The target is a glutaredoxin family protein from Microbacteriaceae: MAGRAAGGAIRGLAYAGRMSATVLTLVGKPGCHLCDDARGVVTQVLEGLDATRAAEVTLEERSILDDPALADRFAEEIPVLLIDGRVHNYWRIDAERLRQALVER

The starting binder is a nanobody: QVQLVETGGGLVQPGGSLRLSCAASGFSIKFYLMGWARQVPGKGLEWVSPISSSGRTSYQSSVKGRFTISRDNAKSTVYLQMNSLKPEDTAVYYCARGFSLFFGSLDPDAGIYWGQGTQVTVSS

Co-folded model of the target and the binder:
């Protein structure tokens, strides 16, 4: 299935997450304009970090359409930004609040 | 629309080399974990090499020293240079975009986007 994640275990996947100190997860869905806006703010903040800090941050995106657990938790509240799995913001991302959170880590 | 397109596969003799390319569209790869995985005949899908947003890499033990992953964020492209190819490297190779390992109810595979794959065949 091209262009889209298929479920299932992947051998040798251990420790991929250890390649980054901080993982930002943006939870949304296709066709969501607020999600696109949130992505813009997140990427702008990441581009403004100094190189050392930026090197330790990875962005990932998840869709509630592909993950029932995320739908159960967040369907009424997307976009959601999580930092290392903990909710940071709903709907609109405050750029300075995000920047500060990433710097303090 | 997120899309990953792999190219560069083919038939090669043992000891040969191939360079795979993954063209990404619909997003900027700059801040994302990217990587290559492969489907070996008769076996499941396995990671070959992830590459972090900052360029940190790791390799499956069977390919370390022979394969090199790289990225060119400006061209929105990820590469896999495969040298000293062996018959056991025969597989469909897939480019992939990132996943999360944080705790919770999330399926660690659910956030991964895959391309269509490119066949690599290493045979005399």
């Amino acid at each position: 299935m091209a262009g889209r994640a298929a479920g299932g275990a992947i051998r040798g996947l251990a420790y991929a997450g250890r390649m980054s100190a901080t993982v930002l997860t943006l939870v949304g869905k296709p066709g969501c304009h607020l999600c696109d806006d949130a992505r813009g703010v997140v990427t702008q903040v990441l581009e403004g970090l100094d190189a050392t800090r930026a090197a330790e941050v990875t962005l990932e995106e998840r869709s509630i359409l592909d993950d029932p657990a995320l739908a159960d938790r967040f369907a009424e509240e997307i976009p959601v930004l999580l930092i290392d799995g903990r909710v940071h913001n709903y709907w609109r991302i405050d750029a300075e609040r995000l920047r500060q959170a990433l710097v303090e880590r | 629309q997120v899309q990953l397109v792999e190219t560069g596969g083919g038939l090669v003799q043992p000891g040969g080399s191939l360079r795979l390319s993954c063209a990404a569209s619909g997003f900027s790869i700059k801040f994302y974990l990217m990587g290559w995985a492969r489907q070996v005949p008769g076996k499941g899908l396995e990671w070959v090499s992830p590459i972090s947003s900052s360029g940190r890499t790791s390799y499956q033990s069977s390919v370390k020293g022979r394969f090199t992953i790289s990225r060119d964020n400006a061209k929105s492209t990820v590469y896999l240079q495969m040298n000293s190819l062996k018959p056991e490297d025969t597989a469909v190779y897939y480019c992939a975009r990132g996943f999360s390992l944080f705790f919770g109810s999330l399926d660690p595979d659910a956030g991964i986007y895959w391309g269509q794959g490119t066949q690599v065949t290493v045979s005399s």

The site spans the target's strand around V57–R62, a helix carrying T43, L46 and E47, and an N-terminal stretch including I10, R11 and M19. The nanobody's CDR1 meets the strand and helix, CDR2 covers target M19, and CDR3 and the framework hold the N-terminal stretch.

Numbering is sequential along each chain, and residues belong to the binder unless marked as the target's. All structures and binding effects in this ranked series of variants are computed, not measured.

## Trial 1: CDR2 serines

S52 rests against target M19, which S58 only grazes. What does S52→A/S58→K do?

The pair is predicted to stabilize the complex and is carried forward. A52 keeps its contact, while K58 lies against target A16 and M19 and hydrogen-bonds to the backbone of A16. The backbone of D107 also gains a hydrogen bond to target R62. Lysine's longer reach may help, though neither mutation is tested alone.

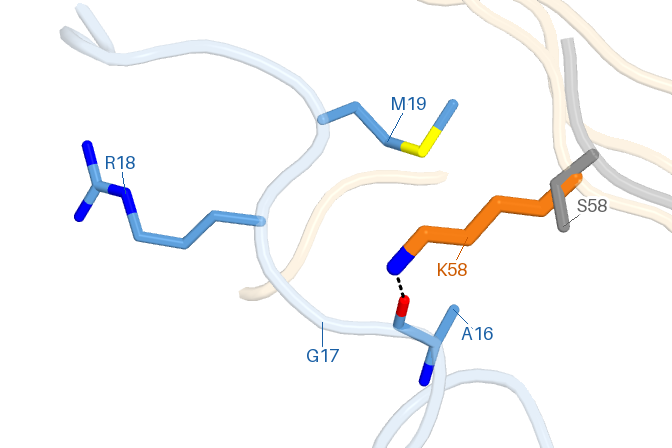
S58→K beside target A16 and M19, with the old side chain gray, the new one orange and target residues blue. In every panel, a dashed line is a polar contact in that particular model; a bond that most other predictions lack is treated as absent in the text.

## Trial 2: Late CDR3

G111 lightly touches target E61 and R62, and I112 brushes target R4, I10 and L13. How does G111→W/I112→N fare?

Strong destabilization is predicted, with no reliable binding pose. Tryptophan may not fit where glycine sits, or asparagine may remove hydrophobic support from the loop.

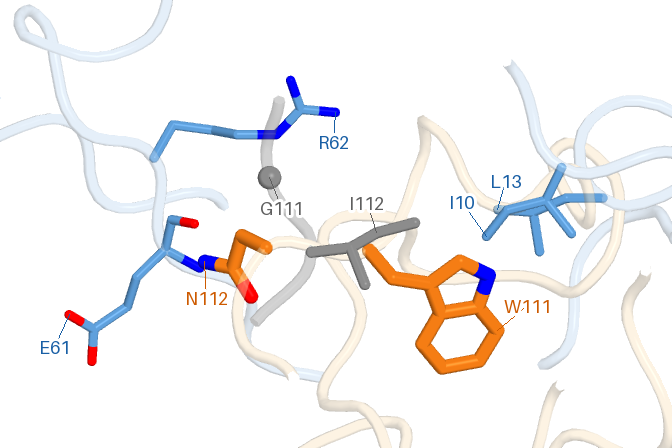
G111→W/I112→N laid onto the earlier design's pose, near target I10, L13, E61 and R62.

## Trial 3: Rings to leucines

Y32 lies along target L59, E60 and E61, hydrogen-bonding to E61, while F103 meets target G85. What follows from Y32→L/F103→L?

These mutations are predicted to destabilize the complex greatly, leaving the binder's placement uncertain. Leucine supplies neither a flat ring nor tyrosine's hydroxyl, so either replacement could be responsible.

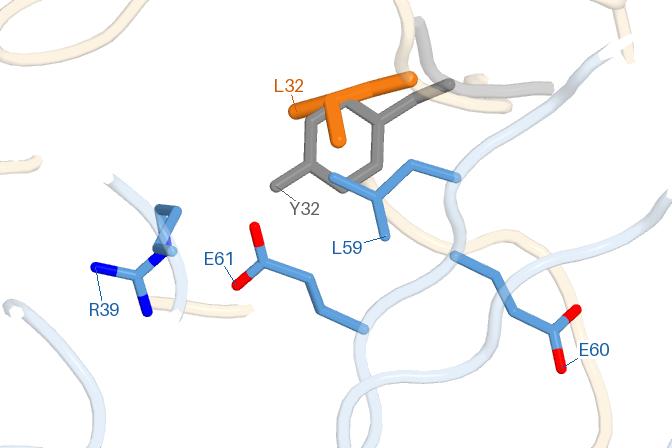
Y32→L beside target L59, E60 and E61.

## Trial 4: Positions 54 and 111

S54 sits against target A55, and G111 skims target E61 and R62. What is the effect of S54→I/G111→Y?

The modelled complex is much less stable and has no dependable pose. Both trials placing an aromatic ring at 111 fare alike, suggesting a need for glycine's size or flexibility, although each includes another mutation.

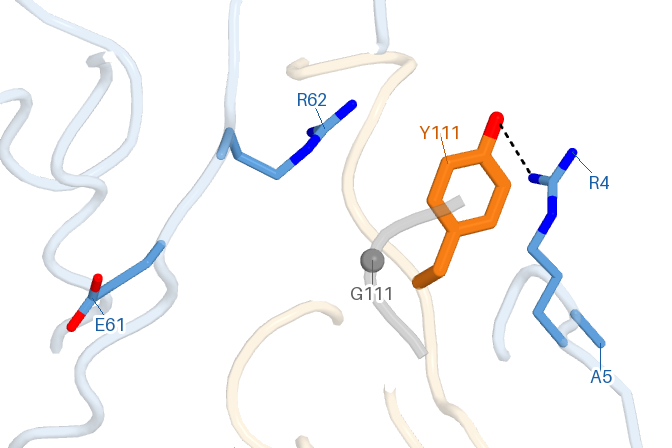
G111→Y near target R4, A5, E61 and R62.

## Trial 5: Two phenylalanines

F31 nestles against target L46 and E47 and pairs its backbone with that of target L59. F102 grazes target T25 and E60. What happens with F31→E/F102→S?

The prediction is severe destabilization, without a trustworthy pose. A plausible cause is that glutamate replaces a hydrophobic ring with a negative charge near target E47, but this trial cannot separate the mutations.

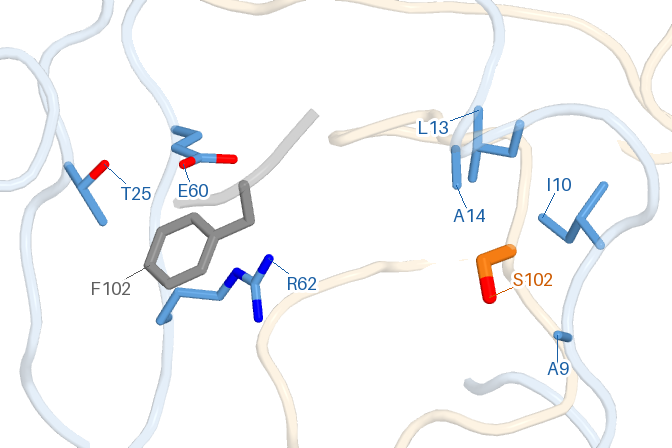
F102→S laid onto the earlier design's pose, with target T25, E60 and R62 among the residues drawn.

## Trial 6: Positions 50 and 113

P50 contacts target M19, and Y113 rests on target G3. Does P50→I/Y113→T change anything?

Predicted stability stays about the same, so the best design so far stands. I50 still meets target M19, T113 only brushes target A2, and L45 and W114 gain contact with target A6. Gains and losses may cancel.

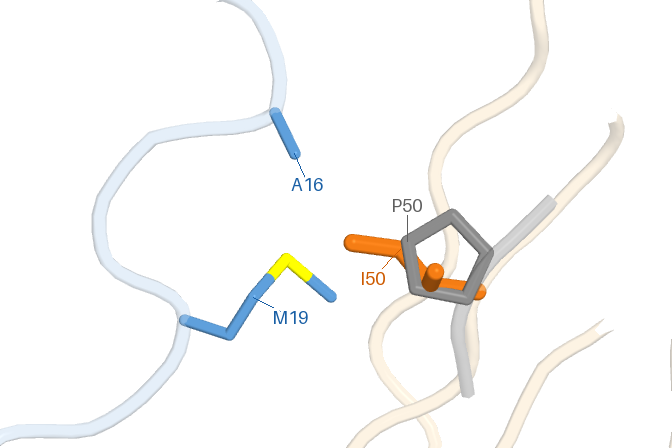
P50→I beside target A16 and M19.

## Trial 7: Polar side chains

A52 leans on target M19, while F102 has only glancing contact with target T25 and E60. How does A52→N/F102→S compare?

The pair is predicted to leave stability essentially unchanged and is not kept. N52 adds a hydrogen bond to the backbone of target M19, S102 makes no lasting contact, and L101 moves from target G17 to V23. The ring at 102 seems dispensable, which points to F31→E as the likelier problem in trial 5.

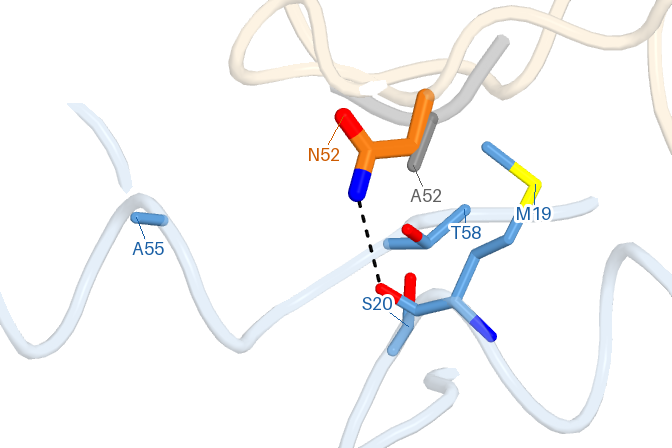
A52→N near target M19 and S20.

## Trial 8: Positions 52 and 106

A52 touches target M19, and L106 lies against target L70. What comes of A52→L/L106→R?

This combination is predicted to destabilize the complex. L52 reaches target M19 and S20, but R106 finds no steady partner. L33, F99 and L101 also lose their contacts with target M19, L13 and G17, respectively. Lost hydrophobic packing at 106 or crowding at 52 could explain the result.

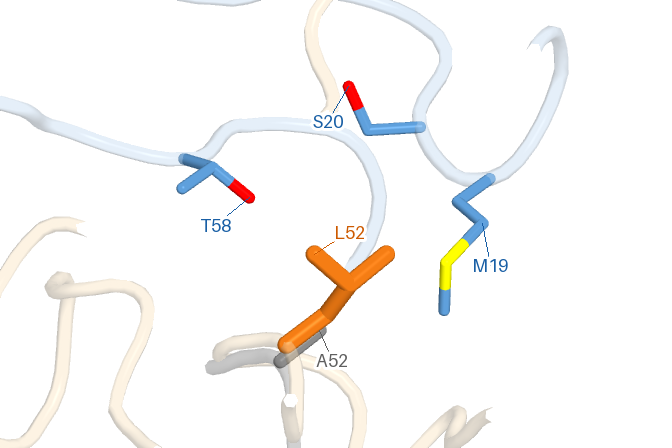
A52→L beside target M19, S20 and T58.

## Trial 9: Hydrophobic swaps in CDR1

F31 contacts target L46, E47 and the backbone of L59, while L33 meets target M19. Where does F31→L/L33→I rank?

It falls far below the best design so far in predicted stability, and no clear pose emerges. Hydrophobicity alone appears insufficient: the ring at 31 may matter, or isoleucine's branching near the backbone may disturb the loop.

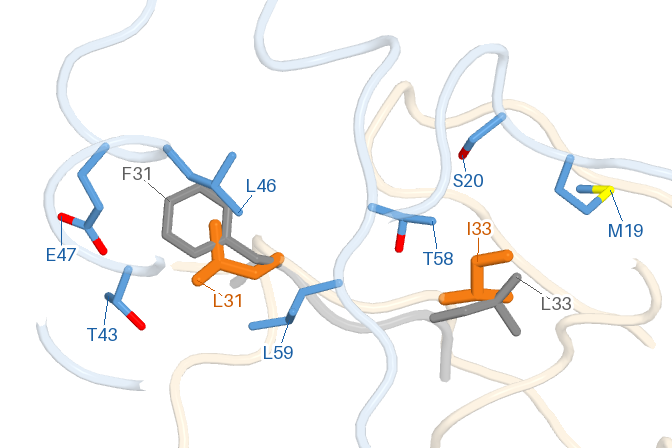
F31→L/L33→I with target M19, L46, E47 and L59.

## Trial 10: Flexible side chains

Y32 covers the target's L59–E61 segment and hydrogen-bonds to E61, and F103 touches target G85. What does Y32→K/F103→M bring?

A large loss of stability is predicted, and the binder cannot be placed reliably. Lysine could in principle pair with the target's glutamates, but as in trial 3, at least one of the rings seems important.

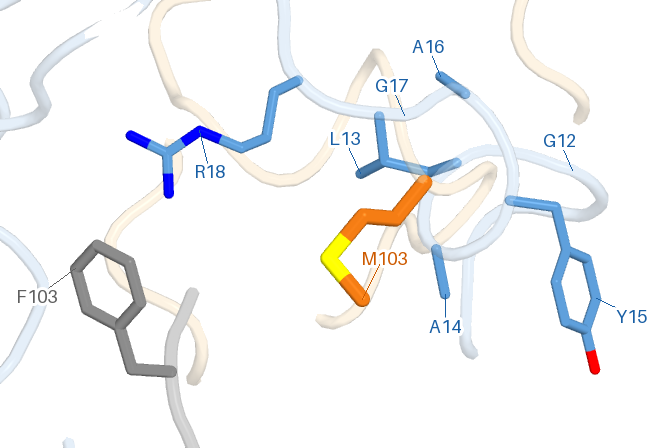
F103→M laid onto the earlier design's pose, beside target G12 through R18.

## Trial 11: Positions 99 and 108

F99 rests on target L13, and P108 skims target R62. How does the complex respond to F99→W/P108→L?

The mutations are predicted to destabilize it. W99 retains target L13, L108 has no consistent contact, and F102 gains target V23. These contacts do not explain the decline, which might reflect added bulk or the loss of proline's rigidity.

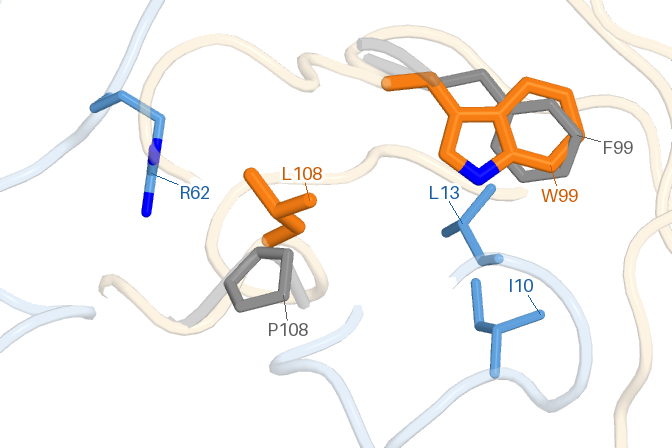
F99→W/P108→L near target I10, L13 and R62.

## Trial 12: Changing charges

A52 sits on target M19, and R97 lightly contacts target E61. What results from A52→E/R97→H?

Destabilization is predicted, even though E52 hydrogen-bonds to target M19 and S20. The pose shifts: L33 trades target M19 for a backbone hydrogen bond with target L59, and L106 leaves target L70 for I10. The new bonds apparently fail to repay the rearrangement.

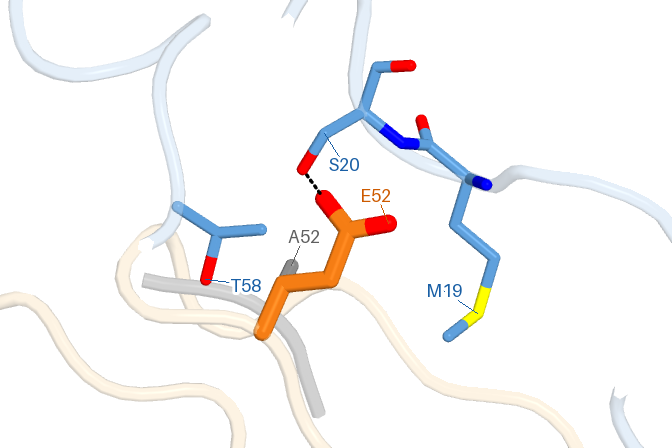
A52→E beside target M19, S20 and T58.

## Trial 13: Positions 31 and 97

F31 lies against target L46 and E47 and hydrogen-bonds to the backbone of target L59, while R97 grazes target E61. What about F31→Y/R97→N?

The pair is predicted to destabilize the complex sharply, with no credible pose. Even an added hydroxyl may be unwelcome at 31. However, both variants that replace R97 lose ground, so arginine may matter too.

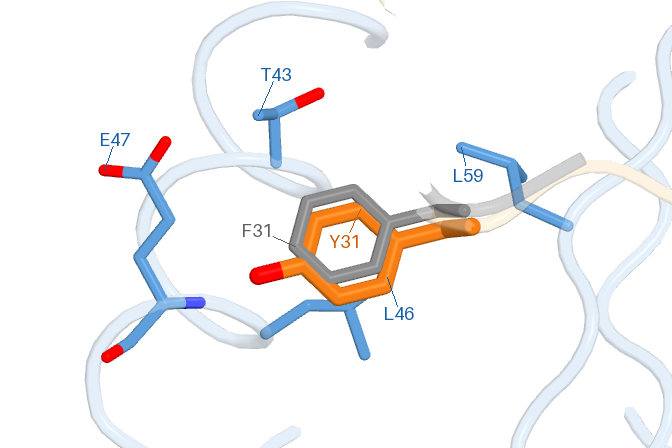
F31→Y with target T43, L46, E47 and L59.

## Trial 14: Aliphatic replacements

P50 meets target M19, and F102 brushes target T25 and E60. Does P50→L/F102→V shift the balance?

The predicted effect is about neutral, and neither mutation is retained. L50 holds target M19 and V102 settles against target V23 and D84, while R56 loses target M19. Both positions again appear tolerant.

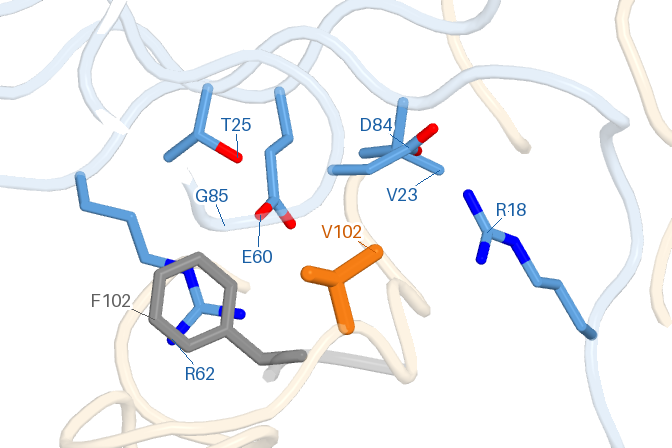
F102→V near target V23, T25, E60 and D84.

## Trial 15: Glycines in CDR3

F99 contacts target L13, whereas S105 has no steady target partner. What is the outcome of F99→G/S105→G?

Together they are predicted to stabilize the complex, and this becomes the best design so far. G99 merely grazes target A16, G105 remains unengaged, and L101 loses target G17. The contacts offer no explanation, though glycine may let CDR3 adopt a less strained shape.

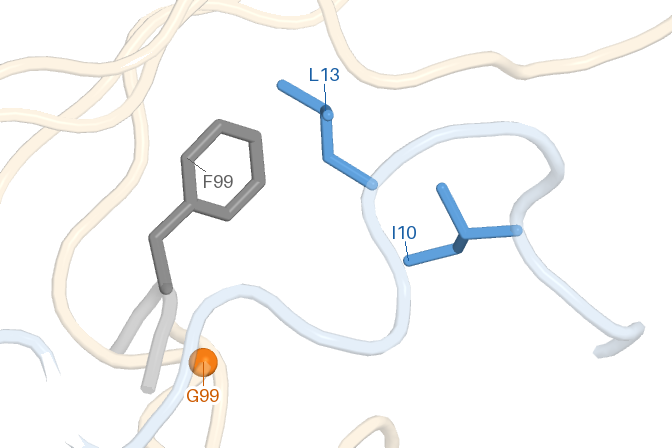
F99→G beside target I10 and L13.

## Trial 16: Early CDR1

Neither S28 nor I29 touches the target consistently. What does S28→T/I29→F do?

Stabilization is predicted, and both mutations are kept. T28 now rests against target T43, while F29 makes no steady target contact. Threonine's extra methyl group may improve the fit, and phenylalanine may support CDR1 from within, but their contributions cannot be separated.

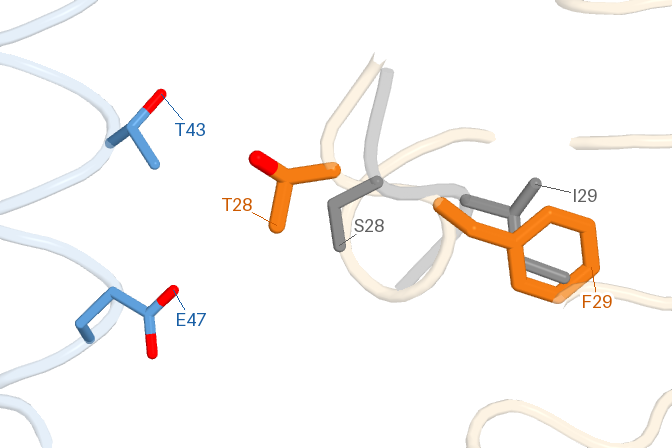
S28→T/I29→F near target T43 and E47.

## What the target wants

The best design overall carries S28→T/I29→F/S52→A/S58→K/F99→G/S105→G and is predicted to form a far more stable complex than the start, with a confidently modelled interface: QVQLVETGGGLVQPGGSLRLSCAASGFTFKFYLMGWARQVPGKGLEWVSPIASSGRTKYQSSVKGRFTISRDNAKSTVYLQMNSLKPEDTAVYYCARGGSLFFGGLDPDAGIYWGQGTQVTVSS

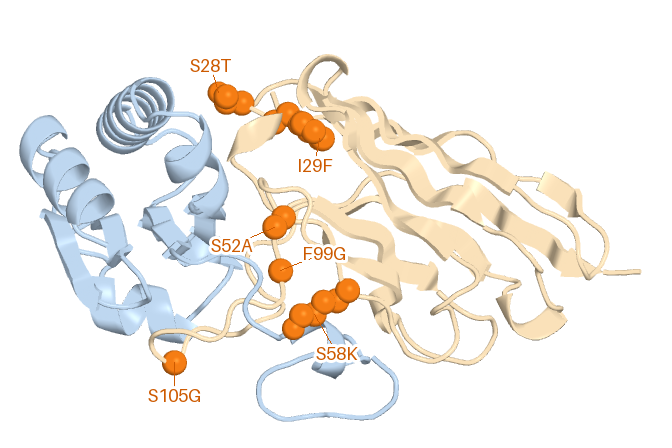
The final complex, with the target pale blue, the binder pale orange and side chains that differ from the start as orange spheres.

The predictions favor a CDR1 fitted to the target's helix and strand: threonine at 28 against target T43, lysine at 30 forming a salt bridge with target E47, phenylalanine at 31 on the helix, and tyrosine at 32 hydrogen-bonding to target E61. Around target M19, they favor nonpolar packing from L33, P50 and a small A52, joined by the long side chains of R56 and K58.

The framework also carries the modelled interface, though no trial tests it. Hydrophobic L45, W47 and W114 surround target I10, and acidic E46 pairs with target R11. In CDR3, the favored arrangement combines glycines at 99 and 105 with hydrophobic L101 and F103 on target V23 and L106 on target L70.

Positions 50 and 102 appear to allow variety. Although all the evidence comes from paired mutations, the predictions argue against replacing F31 or R97, removing the rings at 32 and 103 together, putting large aromatics at 111, or placing a charge at 106.